# Designing a minibinder for RraB

The surface of ribonuclease E inhibitor RraB covered by this 92-residue minibinder spans several strands, a neighboring helix and nearby loops, mixing acidic side chains with hydrophobic patches. All structures and binding effects here are computed, and only experiments could confirm them.

Target sequence: MQSSLERVLALFVRMTADGWDTAAPLTWAFYFVNSRKAPLLKIGAVLKDHRYTAGSLYQSEDGAWVLQVTKTEALTAENLHRRNQAFNDLAEHCGCELYDGWDVGKAKE

Starting binder sequence: GPDRDFHRYDQEPFQANAPKRLLMLLKRNGVELDPDEIRAKVEEIAEEFDFEDLRANLSRLMAAFLARIKAGADMDEAFRETAAEFRRSLAQ

Here is the predicted structure of the unmutated complex.
Amino acid sequence: MQSSLERVLALFVRMTADGWDTAAPLTWAFYFVNSRKAPLLKIGAVLKDHRYTAGSLYQSEDGAWVLQVTKTEALTAENLHRRNQAFNDLAEHCGCELYDGWDVGKAKE
Amino acid sequence: GPDRDFHRYDQEPFQANAPKRLLMLLKRNGVELDPDEIRAKVEEIAEEFDFEDLRANLSRLMAAFLARIKAGADMDEAFRETAAEFRRSLAQ
């Protein structure tokens, strides 16, 4: 997934305009996609050690496997951009074909 | 549909990621189509349909596209028929 700090900063401005409190903890979801399940299991194990929750692991209608992991935390735009770069690297390291980006949700305390 | 608890703000990577996912599917099924044509056609689809609708249905649309190719449709026909079916489903 291509990420730039300028784009993430602009998205944070839009999130704030839409009513998100970007300075507070939010629930962030991150998605990895692969033809085979095994690389996603490896990613899930790595991220479990870093306090991520395995949100779901399922096979989509097209046959690809999708791993969603979540974490509730406060992220700056700079933190999220670096997370995107780190997750591209993690996908490559684990033999996963695609880090497929991030979603934002309300904090679940 | 998409997970109602989560929102996708960053739509720019979809232009690169959707054709990559389709090419991954085609390769897994032994189907060779021109990657540049796939990217161009996916770009046309991304311009016609709402991003949230496409993201929520991408897997189903790719599966339907592949099924048409396996049934003997050429690439243009498969894209056209898949888009037509999707357009009808959104109108309901």

Each round alters the best design so far, initially the starting binder, and is compared with it. Substitutions carry forward only where stated.

## 1. What does K to E at position 20 do?

Prediction: The design ranks far lower. Binder K20 hydrogen-bonds to the backbone of target E97, whereas glutamate only grazes target L98. A negative charge probably suits this acidic neighborhood poorly.

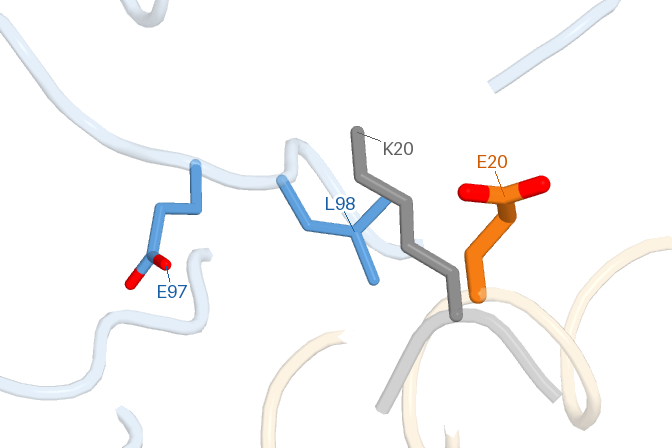
K to E at position 20, with the old side chain gray, the new one orange, and target E97 and L98 blue. Each close-up shows one of several predicted models, with close polar atoms joined by dashes; the discussion ignores those that don't recur across predictions.

## 2. How does S to D at position 59 fare?

Prediction: Predicted affinity falls. Serine's hydrogen bonds to target S60, E61 and D62 disappear, and aspartate sits close to D62, likely repelling it.

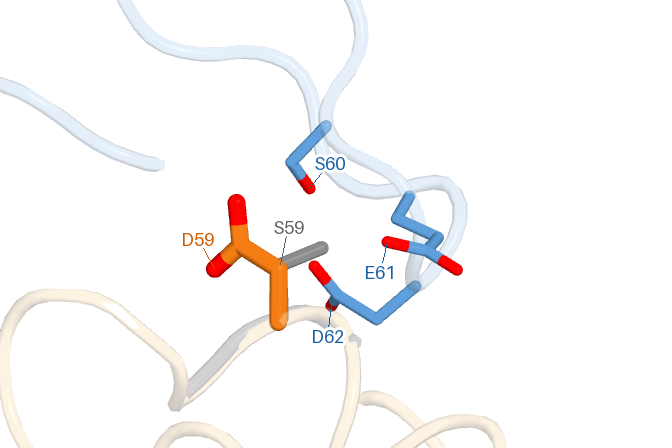
S to D at position 59, beside target S60, E61 and D62.

## 3. What about K to Y at position 20 with R to Q at position 60?

Prediction: The pair makes a poorer predicted binder. Position 20 loses its bond to target E97, and position 60 its contact with target E61. Either loss could be responsible.

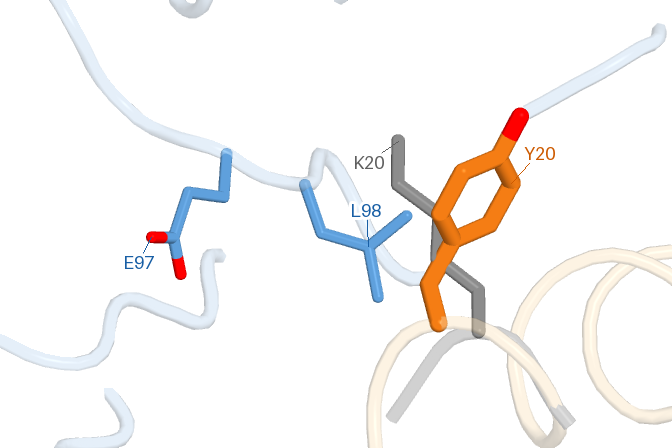
K to Y at position 20, near target E97 and L98.

## 4. What follows from S to R at position 59?

Prediction: Predicted affinity falls sharply. Arginine touches target S60 and E61 without serine's hydrogen bonds, and binder R28 loses its salt bridge to target D62. Since both charges fare poorly, a small hydrogen-bonding side chain seems to fit best.

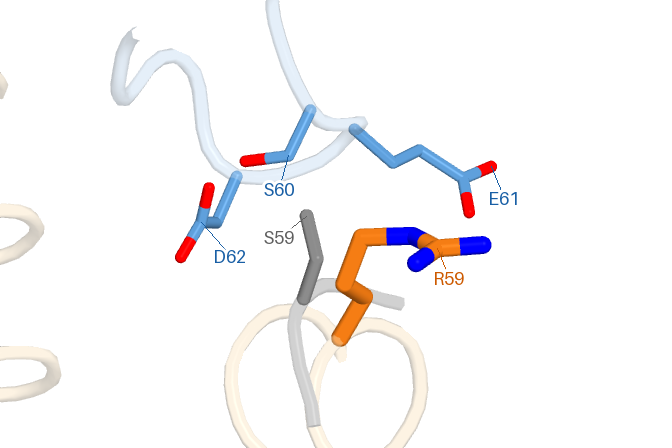
S to R at position 59, beside target S60, E61 and D62.

## 5. Do D to E at position 3 and D to Q at position 5 matter?

Prediction: The ranking is essentially unchanged. Both binder positions at most brush the target, before and after, so they probably contribute little.

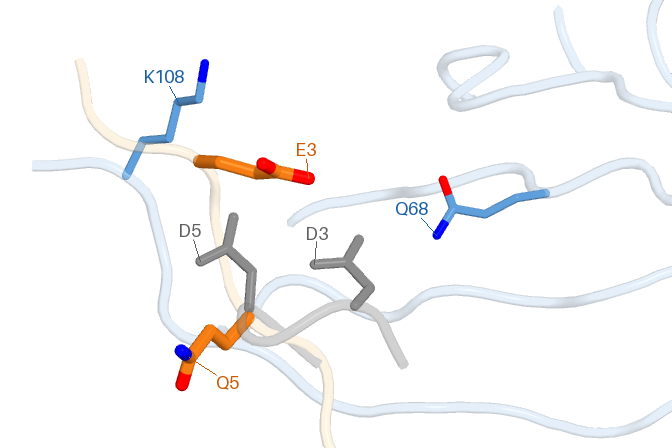
D to E at position 3 and D to Q at position 5, with target Q68 and K108.

## 6. What does E to R at position 12 do?

Prediction: It is expected to reduce affinity. This helix position lies against target R7, so the substitution replaces a complementary charge with a potentially repulsive one.

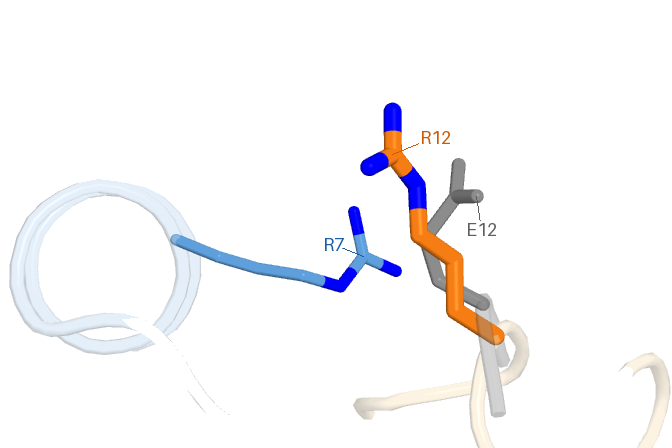
E to R at position 12, next to target R7.

## 7. How does R to N at position 28 fare?

Prediction: The design ranks lower. Arginine hydrogen-bonds to target S35 and holds target D62 through a salt bridge and a bond to its backbone. Asparagine, apparently too short, only skims target S35 and E97.

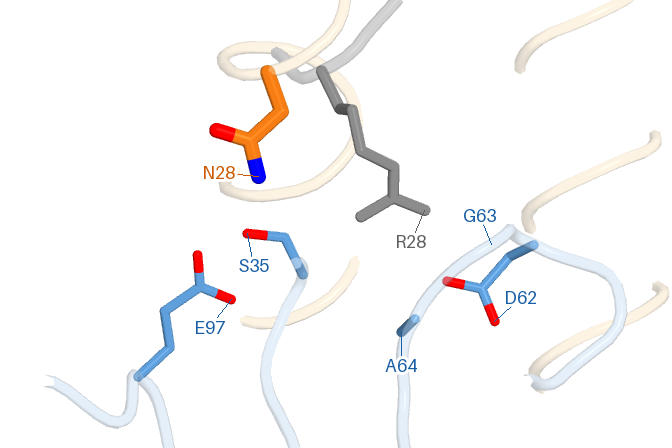
R to N at position 28, with target S35, D62 and E97.

## 8. What happens with H to Q at position 7?

Prediction: Predicted affinity rises, and Q7 joins the best design so far. The backbone hydrogen bond to target V104 persists, while histidine's contact with target W20 goes. These contacts do not explain the gain.

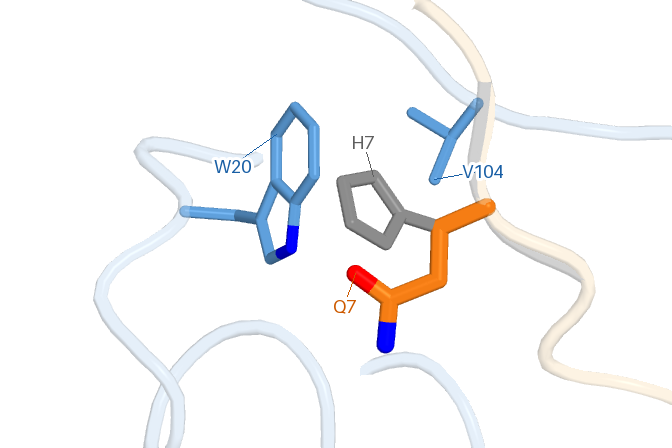
H to Q at position 7, near target W20 and V104.

## 9. What follows from R to P at position 21?

Prediction: The result is a much poorer predicted binder. Contacts with target V33 and L98 vanish along with a salt bridge to target D62, and the binder shifts position. Proline, lacking a backbone NH, may also distort the first helix.

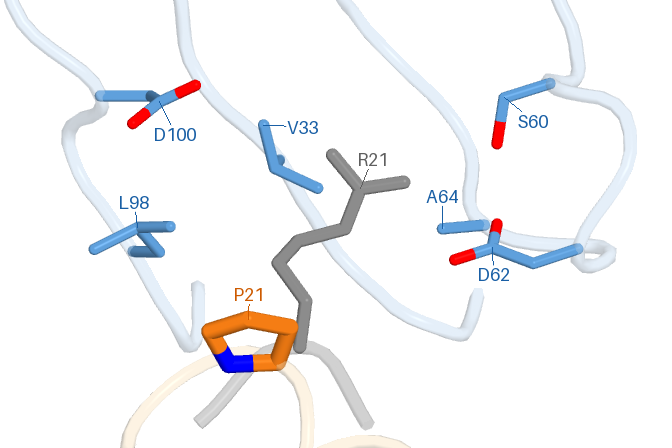
R to P at position 21, with target V33, D62 and L98.

## 10. Does Y to F at position 9 matter?

Prediction: The substitution is expected to reduce affinity. The ring still nestles among target M15, D18, W20 and V104, but the hydrogen bonds to D18 and W20 and the contact with target R14 are gone. Tyrosine's hydroxyl appears to help anchor the loop.

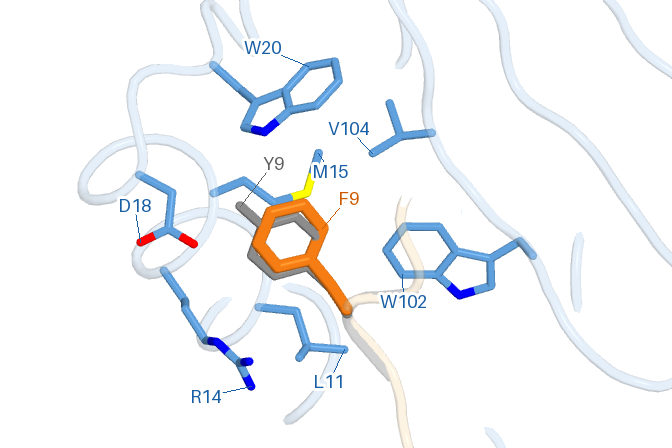
Y to F at position 9, among target M15, D18, W20 and V104.

## 11. How does N to L at position 17 fare?

Prediction: It ranks far lower. Leucine keeps the contact with target L98 but cannot reproduce asparagine's hydrogen bond to target D100. Nearby binder contacts also rearrange, suggesting that the amide helps align this region.

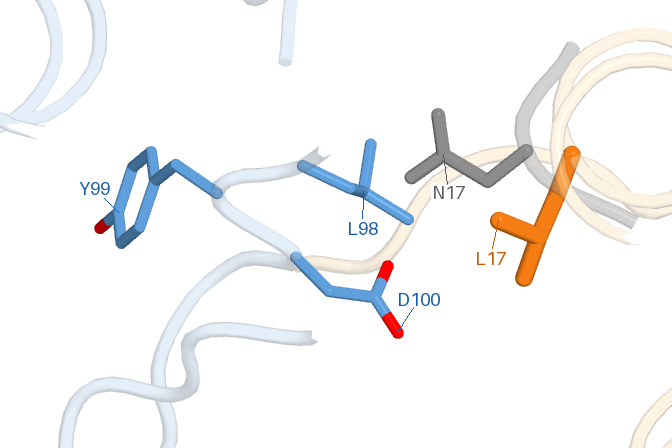
N to L at position 17, beside target L98, Y99 and D100.

## 12. What does R to L at position 28 do?

Prediction: Predicted affinity falls. Leucine reaches target S35 but gives up arginine's polar bonds to S35 and D62. New contacts from binder R21, M24 and L25 apparently do not compensate.

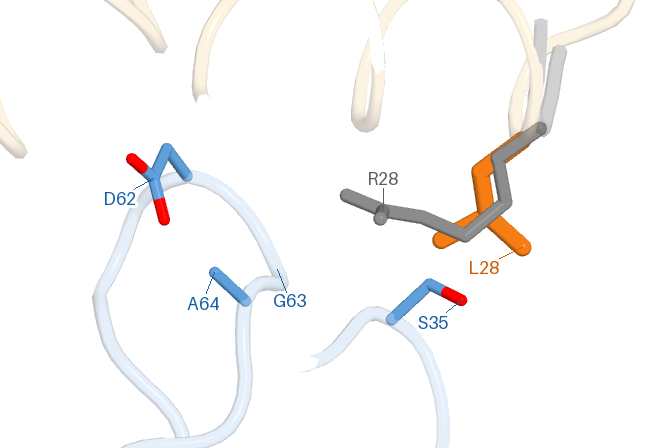
R to L at position 28, near target S35 and D62.

## 13. What happens with D to F at position 10?

Prediction: The design is a far poorer predicted binder. Phenylalanine retains contact with target R7, L11 and W102 and adds M1, but forfeits the salt bridge to R7. Binder R8, R28 and R55 also lose polar bonds.

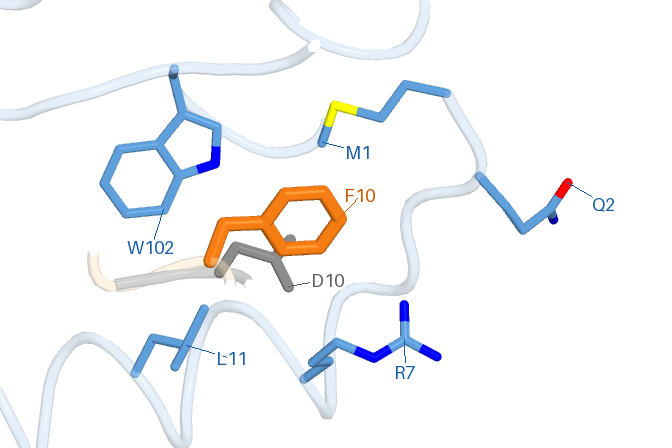
D to F at position 10, among target M1, R7, L11 and W102.

## 14. Does K to R at position 20 matter?

Prediction: The design ranks lower. Arginine preserves the charge and the bond to target E97's backbone, and adds contact with target L98. Binder R28 loses its hydrogen bond to target S35, but the local contacts offer no clear explanation.

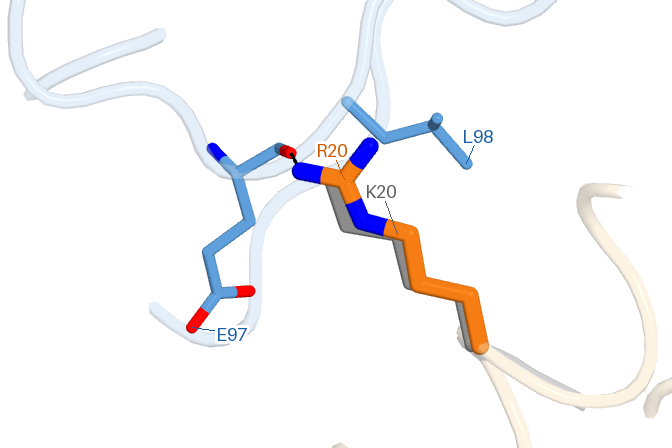
K to R at position 20, beside target E97 and L98.

## 15. What follows from D to M at position 10?

Prediction: Predicted affinity falls steeply. Methionine lies against target M1, G101 and W102, leaving R7 and L11. Both hydrophobic replacements remove the salt bridge, suggesting that charge matters more here than nonpolar surface.

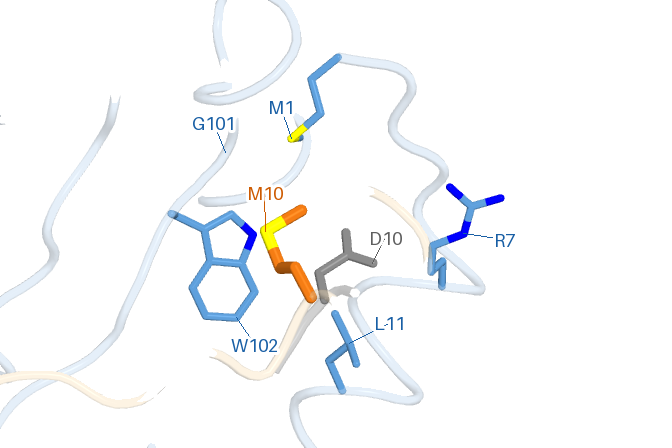
D to M at position 10, with target M1, R7, L11, G101 and W102.

## 16. How does R to Y at position 28 fare?

Prediction: It is expected to enhance affinity, and Y28 is carried forward with Q7. Tyrosine trades arginine's polar bonds for contact with target S35 and R36. Its broad ring may cover this loop better than asparagine or leucine can, although contacts elsewhere also shift.

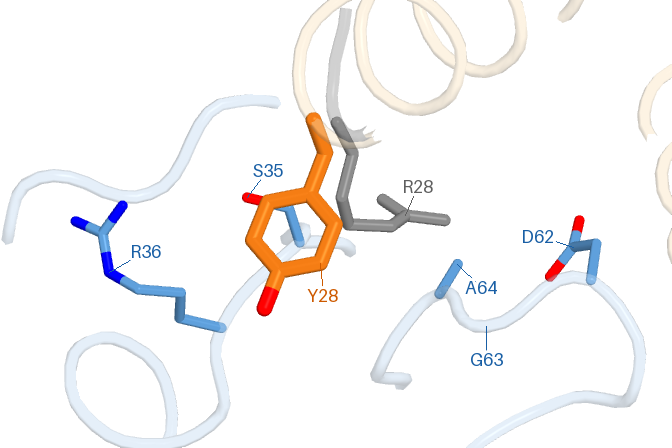
R to Y at position 28, near target S35, R36 and D62.

## 17. What about P to Q at position 13 with A to E at position 16?

Prediction: The pair ranks higher, and both are kept. Glutamine maintains proline's contact with target M1, while glutamate reaches target Q2 from a position with no lasting contact before. The added reach or a steadier helix could contribute, but neither substitution is tested alone.

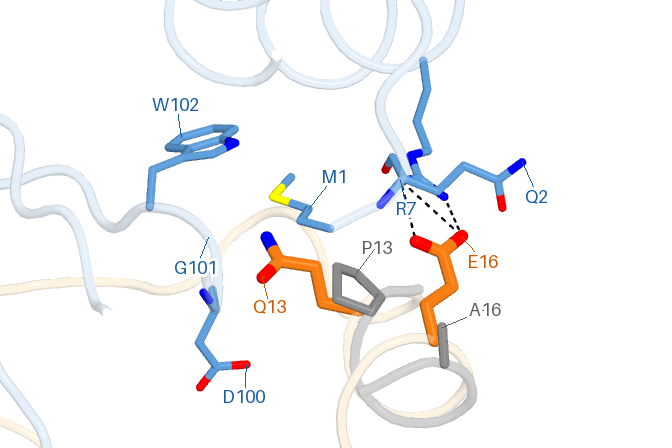
P to Q at position 13 and A to E at position 16, with target M1 and Q2.

## Which design ranks highest?

The round 17 design ranks far above the start. It combines H to Q at position 7, P to Q at position 13, A to E at position 16 and R to Y at position 28.

Final binder sequence: GPDRDFQRYDQEQFQENAPKRLLMLLKYNGVELDPDEIRAKVEEIAEEFDFEDLRANLSRLMAAFLARIKAGADMDEAFRETAAEFRRSLAQ

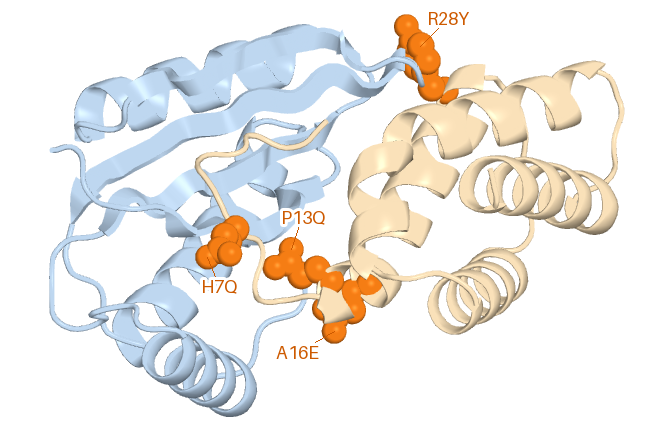
The final complex, with the target pale blue, the binder pale orange and side chains that differ from the start as orange spheres.

## What does RraB want from a binder?

In the binder's opening loop, the predictions favor tyrosine at position 9, supplying both ring and hydroxyl, and aspartate at 10, paired with target R7. Glutamine is preferred to histidine at 7, where the backbone makes the bond.

Along the first helix, they favor an acid at 12 facing target R7, an amide at 17 for target D100, lysine at 20, arginine at 21 for target D62, and an aromatic ring at 28 against target S35. Binder Q13 and E16 are favored together. In the third helix, small, neutral serine is preferred at 59, although its early hydrogen bonds do not persist in the final model. Binder F6, R8, M24 and R55 also form part of the interface, but their alternatives are untested.

The predictions argue against like charges near target R7 or D62, proline at binder position 21, and hydrophobic replacements for the polar anchors at 10 and 17. Even conservative substitutions at 9 and 20 reduce predicted affinity.